# Sequential mutation of a nanobody against a VapC family toxin

The target is a type II toxin-antitoxin system VapC family toxin from Gemmataceae; the sequence shown may be one domain of it.

Target sequence: MLYLLDTDTFSLYLRGHLKVLGQVINHPASDLAVPIISVEELWSGWWTATRQAKSTGQAAYAYDQLTGTINELKNWLVVSFPDPAILRYHGLQRQKLNIGGNDLKIAAIALELSAVVVTRNTRDFGRVAGLALEDWSQ

Starting binder, a nanobody (VHH), numbered sequentially along the chain: DVQLVESGGGVVQPGGSLRLSCVASGYISDILLYGWYRQAPGKEREKVAHILTDGGTDYADSAKGRFTISRDESKNTVYLQMNSLRPEDTAAYYCRAYRLRRSSSYWGQGTLVTVSS

The two are predicted to dock like this:
Amino acid sequence: MLYLLDTDTFSLYLRGHLKVLGQVINHPASDLAVPIISVEELWSGWWTATRQAKSTGQAAYAYDQLTGTINELKNWLVVSFPDPAILRYHGLQRQKLNIGGNDLKIAAIALELSAVVVTRNTRDFGRVAGLALEDWSQ
Amino acid sequence: DVQLVESGGGVVQPGGSLRLSCVASGYISDILLYGWYRQAPGKEREKVAHILTDGGTDYADSAKGRFTISRDESKNTVYLQMNSLRPEDTAAYYCRAYRLRRSSSYWGQGTLVTVSS
Repeated sequence: MLYLLDTDTFSLYLRGHLKVLGQVINHPASDLAVPIISVEELWSGWWTATRQAKSTGQAAYAYDQLTGTINELKNWLVVSFPDPAILRYHGLQRQKLNIGGNDLKIAAIALELSAVVVTRNTRDFGRVAGLALEDWSQ
Repeated sequence: DVQLVESGGGVVQPGGSLRLSCVASGYISDILLYGWYRQAPGKEREKVAHILTDGGTDYADSAKGRFTISRDESKNTVYLQMNSLRPEDTAAYYCRAYRLRRSSSYWGQGTLVTVSS
């Protein structure tokens, strides 16, 4: 069973959140994945911070965060957003579920892979028919 | 490498108490989490308790209220205080250390706990 961690859950893992960390270390690495959408969101935040830094300290901190994220991702399966998932995403968009665009892309990837989405936002993801969900922060 | 050595297991009557110790040695400065796990014969290994090196703790439902995980940083030792022991607590108990940046776990060899009259 493949578990696909959304951006928020993966961020909790990177920060050492006790319950999320406990779940991650108790699953085989082959069962865990992060969608490219979440990698994009995390990188974009820190990359923006490096470009907007107003001191050498701020710049160094932002680069350290980027480096740490990249080094940790080497231990993770990162799954892409290929044509079949993009088509599914467009189909989900037509349902007008009032779900954020990036979350809907993650849902589309999970449906294509028959993966469980691991998220704290079970209300929004729960609007997607056929999507298996877990919350590892509880 | 990290080496973990458990001790304190033994035979105890139902309702009794034991304190398990796990001494960590080697390159341990970046360990994020320690834990105790157990495995009864023919069963899968299961979490008993986790402790973050900054002090946060989490317990399996079967351990809540009876077991306490703690850490003595000066001795690099992790403890599991087990109270109100039951026959179903009979298992080999294993210490675990987890290092985030290398996504690696280290395990001890285990210490046996037998709860029987």

The structures and the effects on binding described here are all computed, from predicted complexes scored at their interface; none is measured.

1. The first round combines D58L + Y98L + R102Y, and the likely effect of the three together is that predicted binding gets weaker than for the starting design, which remains the reference. In the reference, Asp58 (CDR2) lies against the target's Leu18 and forms a salt bridge with its Lys19. Tyr98 (CDR3) hydrogen-bonds to target Tyr13 and rests on Leu21 and Ile25, while Arg102 (CDR3) only grazes Asn75. The variant has no reliably predicted placement. Leucine at 58 cannot pair with a lysine, and leucine at 98 cannot hydrogen-bond through its side chain, so lost polar contacts may contribute, but the round does not separate the three mutations.

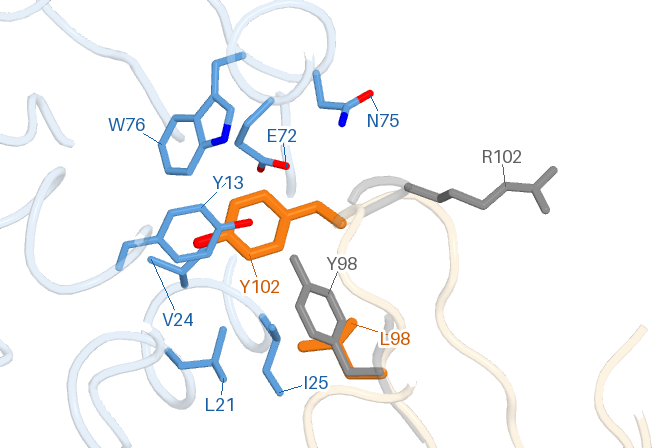
Close-up of R102Y and Y98L, laid onto the earlier design's pose, with the old side chains in gray, the new ones in orange and target residues, including Tyr13, Leu21, Ile25 and Asn75, in blue. Here and below, any dashes link polar atoms that lie close in one sampled model; some don't hold up in repeat predictions, and the text doesn't count them.

2. G56S makes predicted binding weaker, and the reference is unchanged. Gly56 sits in CDR2 and has only a marginal contact with the target's Leu18. Serine adds a small polar side chain beside that hydrophobic residue, which may be unfavorable. The contact is so slight, however, and the variant's modelled position so uncertain, that the cause remains open.

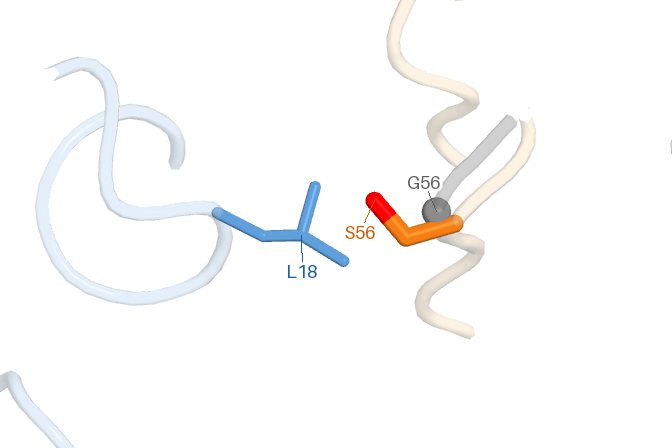
Close-up of G56S beside target Leu18.

3. With H50T in place, predicted binding to the target is weaker than for the reference, which stays as it was. His50, in CDR2, rests against Gly22 and Ile25 of the target. Threonine is smaller and lacks the aromatic ring, so it probably covers less of this surface. The model does not place the variant with confidence, so its replacement contacts cannot be described.

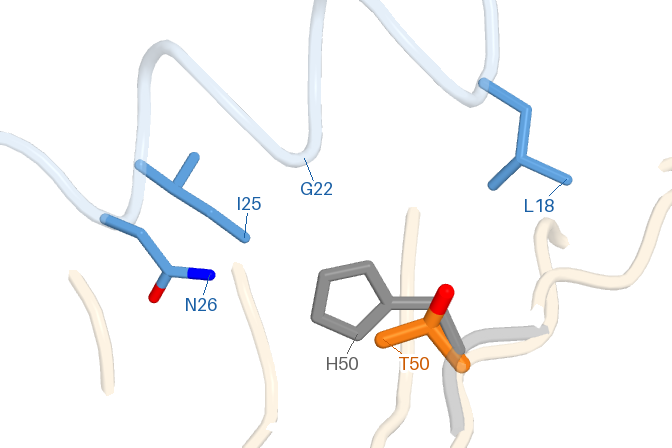
Close-up of H50T, laid onto the earlier design's pose, near target Leu18, Gly22, Ile25 and Asn26.

4. It is R101Y whose consequences for binding are considered here: predicted binding holds at about the same level, and the mutation is not carried forward. Arg101, in CDR3, touches the target's Gly68, Glu72 and Asn75 only lightly. The exchange removes a positive charge near Glu72 and supplies an aromatic ring. Since the new side chain has no dependable modelled position, the contacts do not show whether these changes offset each other.

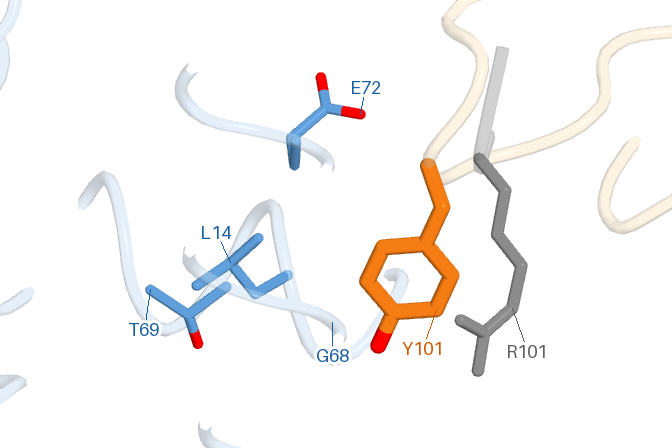
Close-up of R101Y near target Leu14, Gly68, Thr69 and Glu72.

5. Provided L100Y is present, the binder's hold on the target is predicted to loosen, so the reference keeps its leucine. Leu100, in CDR3, lies against target Tyr13. Tyrosine is also able to pack against an aromatic ring, but it is bulkier and carries a hydroxyl group. The extra size may not be accommodated here, although the pose is too uncertain to confirm this.

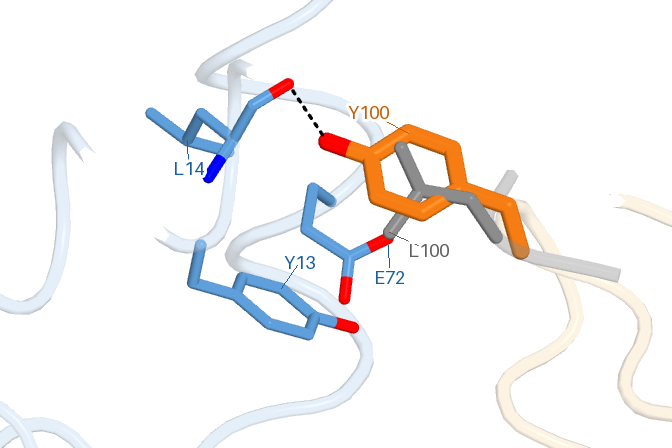
Close-up of L100Y near target Tyr13, Leu14 and Glu72.

6. The model suggests that L52V does not appreciably affect recognition of the target, and the reference is retained. Leu52 in CDR2 rests on the target's Leu18, and Val52 does the same. The binder's Asp58 additionally comes to lie against Lys19. Both side chains at position 52 are hydrophobic, which probably explains why the contact with Leu18 survives the loss of some bulk.

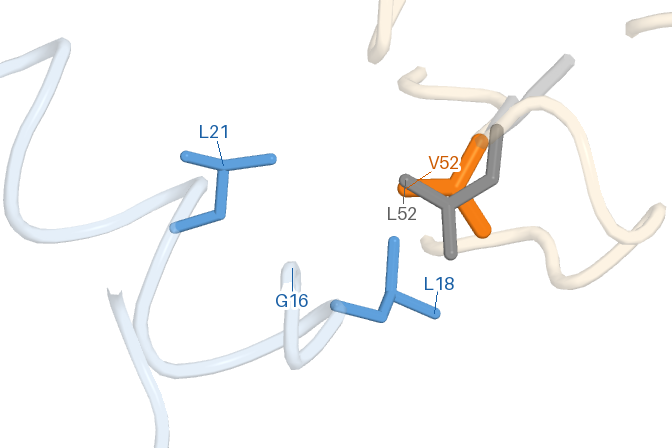
Close-up of L52V near target Gly16, Leu18 and Leu21.

7. The likely effect of L33K is that predicted binding gets weaker; the reference again stands. Leu33, in CDR1, sits against two hydrophobic target residues, Leu21 and Ile25. Lysine brings a positive charge to this greasy patch, where neither neighbor's side chain can pair with it. That mismatch is a plausible reason for the loss, though the variant's own contacts are not reliably modelled.

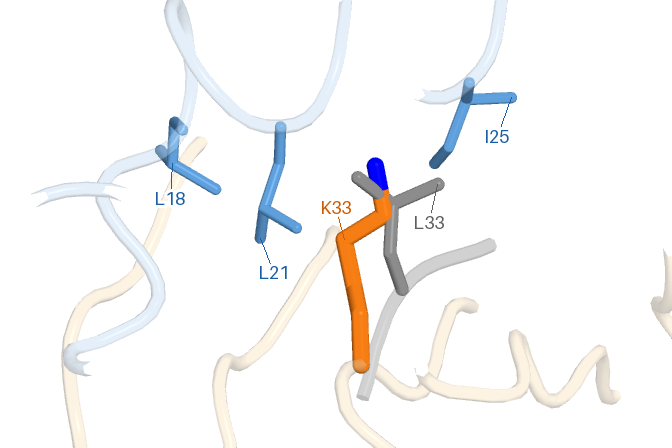
Close-up of L33K near target Leu18, Leu21 and Ile25.

8. L32A + T57A + R101Y together make predicted binding stronger, and all three mutations pass into a new reference. In CDR1, Ala32 merely grazes target Leu21, where Leu32 had packed against it. In CDR2, Ala57 keeps the faint contact that Thr57 had with Leu18. The clearest change is in CDR3: the side chain of Tyr101 hydrogen-bonds to the backbone of target Leu14 and lies against Gly68, whereas Arg101 made only light contacts. The binder's Leu100 also reaches Leu14. These new CDR3 contacts may outweigh the reduced one at 32, but the gain belongs to the combination, especially as R101Y alone was predicted to be neutral.

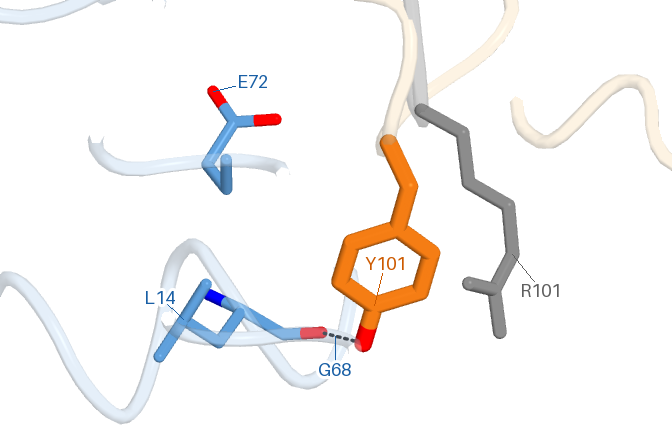
Close-up of R101Y near target Leu14, Gly68 and Glu72.

9. With R96K + Y98F + Y101T in place, predicted binding to the target is much weaker than for the reference, which is kept. All three positions are in CDR3. In the reference, the Arg96 side chain hydrogen-bonds to the backbone of target Ile25 and to Asn26, Tyr98 hydrogen-bonds to Tyr13, and Tyr101 bonds to the backbone of Leu14. Phenylalanine lacks the hydroxyl of tyrosine, and threonine lacks its ring, so several contacts are probably lost at once. No single mutation can be blamed, and the variant's placement is unresolved.

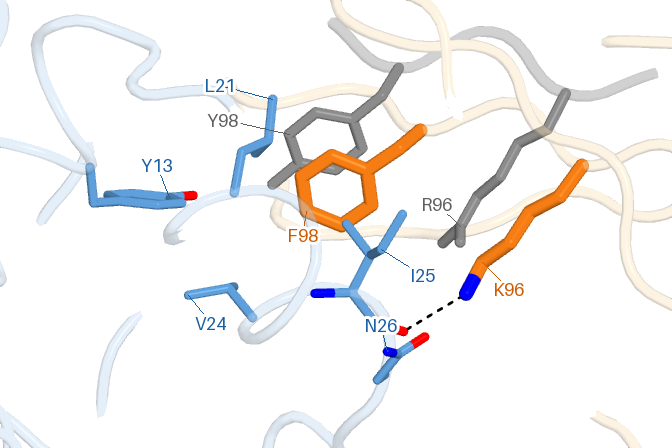
Close-up of Y98F and R96K near target Tyr13, Leu21, Val24, Ile25 and Asn26.

10. It is S103L whose consequences for binding are reported here: predicted binding worsens greatly, and the reference does not change. Ser103, in CDR3, hydrogen-bonds to the target's Glu72 and Asn75 and also rests against Asn75. Leucine's side chain can form no hydrogen bonds, so it probably leaves these polar partners unsatisfied. The interface of the variant is not predicted with confidence.

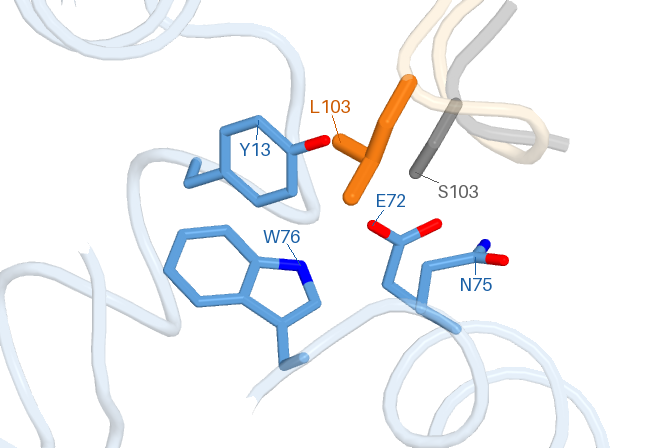
Close-up of S103L near target Tyr13, Glu72, Asn75 and Trp76.

11. Provided L52K + Y101R + R102L are present, the binder's hold on the target is predicted to loosen, so none of them is adopted. Lys52 still lies against target Leu18 and gains a hydrogen bond to the backbone of Gly16. Arg101, however, gives up the hydrogen bond to Leu14 and the packing on Gly68 made by Tyr101, keeping only faint contact with Glu72 and Asn75. Leu102 brushes Asn75 alone, and the binder's Leu100 no longer reaches Leu14. The losses in CDR3 may exceed the gain in CDR2, but the separate contributions are unknown.

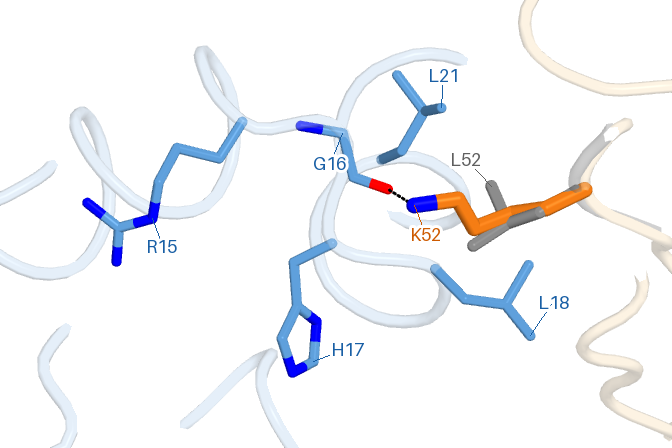
Close-up of L52K near target Arg15, Gly16, His17, Leu18 and Leu21.

12. The model suggests that R102K leaves recognition of the target essentially unaffected, and the reference keeps Arg102. This CDR3 residue lies at the edge of the contact, lightly touching target Glu72 and Asn75, and lysine touches the same two. Both side chains are long and positively charged, which fits the lack of a predicted difference.

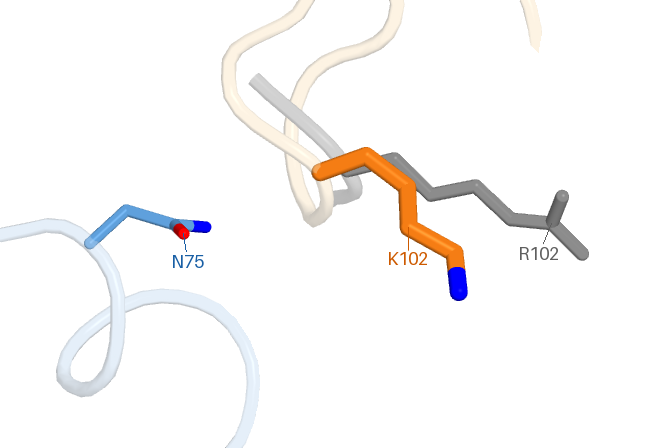
Close-up of R102K near target Asn75.

13. The likely effect of R102N is that predicted binding gets neither stronger nor weaker, and the reference is again unchanged. Asn102 retains the light touches on target Glu72 and Asn75, although it is shorter than arginine and uncharged. A positive charge at this position therefore seems to contribute little.

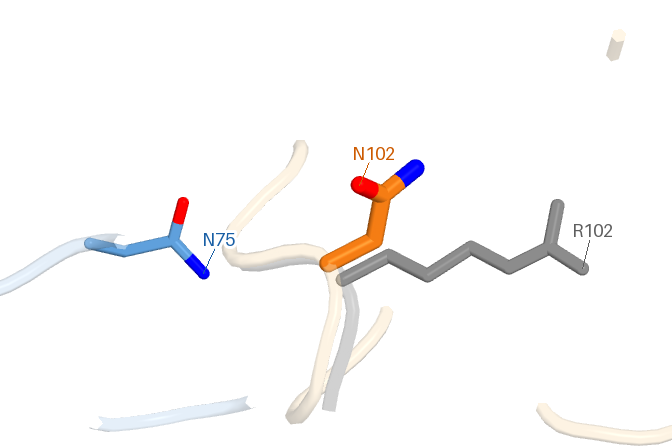
Close-up of R102N near target Asn75.

14. D58H + R96D + Y98N together make predicted binding much weaker, and the reference remains in place. The three positions supply the salt bridge to target Lys19, the hydrogen bonds to Ile25 and Asn26, and the contacts with Tyr13, Leu21 and Ile25, respectively. R96D replaces a positive side chain with a negative one, and Y98N removes an aromatic ring. Such changes could disrupt several contacts together, but the round cannot rank them, and the variant has no trustworthy pose.

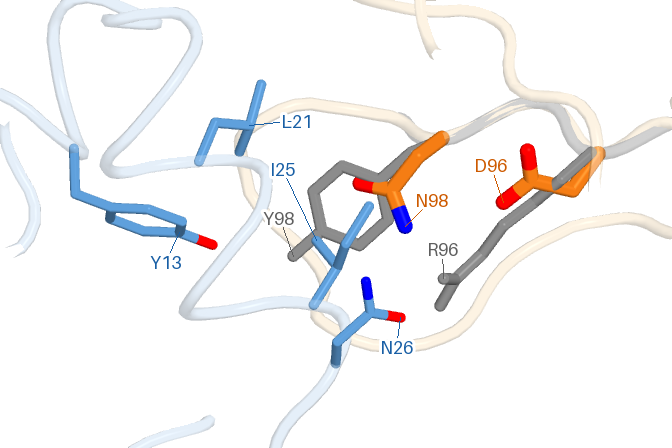
Close-up of Y98N and R96D, laid onto the earlier design's pose, near target Tyr13, Leu21, Ile25 and Asn26.

15. With L52V in place, now alongside Ala32, Ala57 and Tyr101, predicted binding to the target is stronger than for the reference, and Val52 is carried forward. As before, valine preserves the hydrophobic contact with target Leu18. The recorded difference lies elsewhere: the binder's Tyr101 also comes to rest against Glu72. That added contact may help, but the contacts do not fully explain why a mutation predicted to be neutral in the starting design is favorable here.

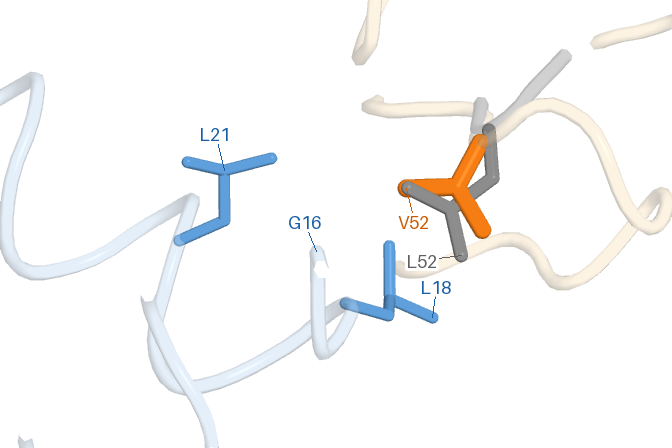
Close-up of L52V near target Gly16, Leu18 and Leu21.

16. It is R102V whose consequences for binding are examined here: predicted binding improves, and Val102 enters the reference. Val102 itself only brushes target Asn75, losing the faint touch on Glu72. Around it, Ala32 now lies against Leu21, Tyr98 against Tyr13, and Tyr101 against Asn71. In exchange, Tyr37 no longer packs on Asn26, Leu100 leaves Leu14, and Tyr101 loses its hydrogen bond to the Leu14 backbone. The benefit probably comes from this rearrangement rather than from valine's own slight contact, though the mixed gains and losses leave the cause uncertain.

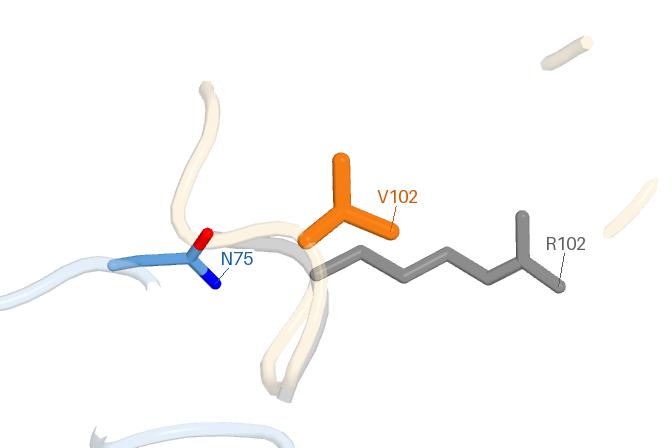
Close-up of R102V near target Asn75.

17. Provided Y98L is present, the binder's hold on the target is predicted to loosen, and the reference keeps Tyr98. Leu98 still rests on target Leu21 and Ile25, but the hydrogen bond to Tyr13 and the packing against it both disappear. Elsewhere, Ser105 gains contact with Ile25, while Leu33 loses its contact there and Ser103 loses its hydrogen bond to Asn75. Leucine can replace the hydrophobic part of tyrosine's role but not its hydroxyl, which probably accounts for part of the loss.

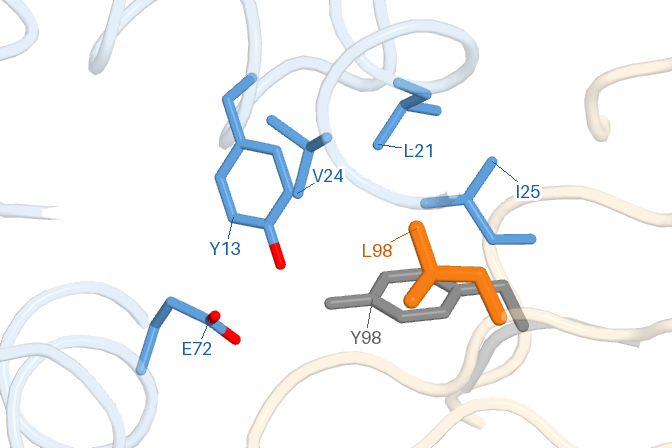
Close-up of Y98L near target Tyr13, Leu21, Val24, Ile25 and Glu72.

The best design overall is the reference from round 16, carrying L32A + L52V + T57A + R101Y + R102V. Its binding is predicted to be far stronger than that of the starting design.

Final binder sequence: DVQLVESGGGVVQPGGSLRLSCVASGYISDIALYGWYRQAPGKEREKVAHIVTDGGADYADSAKGRFTISRDESKNTVYLQMNSLRPEDTAAYYCRAYRLYVSSSYWGQGTLVTVSS

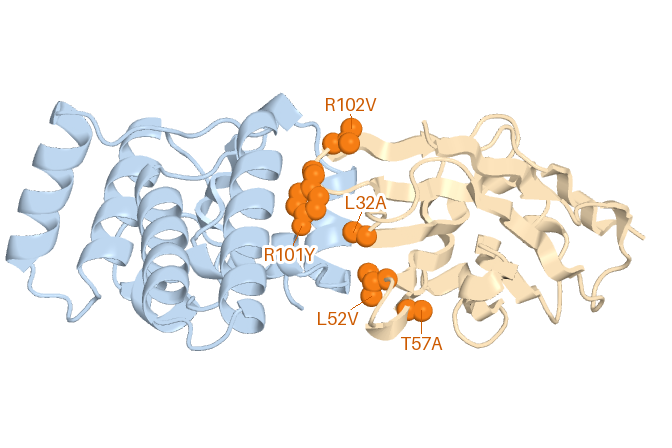
The whole final complex, with the target in pale blue, the binder in pale orange and the side chains that differ from the start shown as orange spheres.

**What this target wants from a binder**

The predictions favor a binder that covers the target's hydrophobic patch around Leu18, Leu21 and Ile25 and also satisfies the polar groups around it. Leu33 and a modest hydrophobic residue at 52 suit the patch. Lysine at 33 is predicted to weaken binding, while valine at 52 is neutral or favorable depending on the background. Ala32 is compatible with the best design, but its own effect was never isolated.

Tyr98 is best kept: it combines hydrophobic contact with a hydrogen bond to Tyr13, and leucine alone at this position is predicted to be worse. Ser103 should stay small and polar to serve Glu72 and Asn75, since leucine there is predicted to be very costly. Arg96, which hydrogen-bonds to Asn26 and the Ile25 backbone, and Asp58, which pairs with Lys19, also appear worth keeping, although they were changed only in combinations.

At 101, tyrosine belongs to the best design and contacts Gly68, Asn71 and Glu72, but its benefit depends on context. Position 102 needs no positive charge, and valine is predicted to be the best choice tested singly. Leucine at 100, histidine at 50 and glycine at 56 are each favored over the one alternative tried. Above all, the predictions advise against placing charge on the hydrophobic patch or greasy side chains where polar partners wait.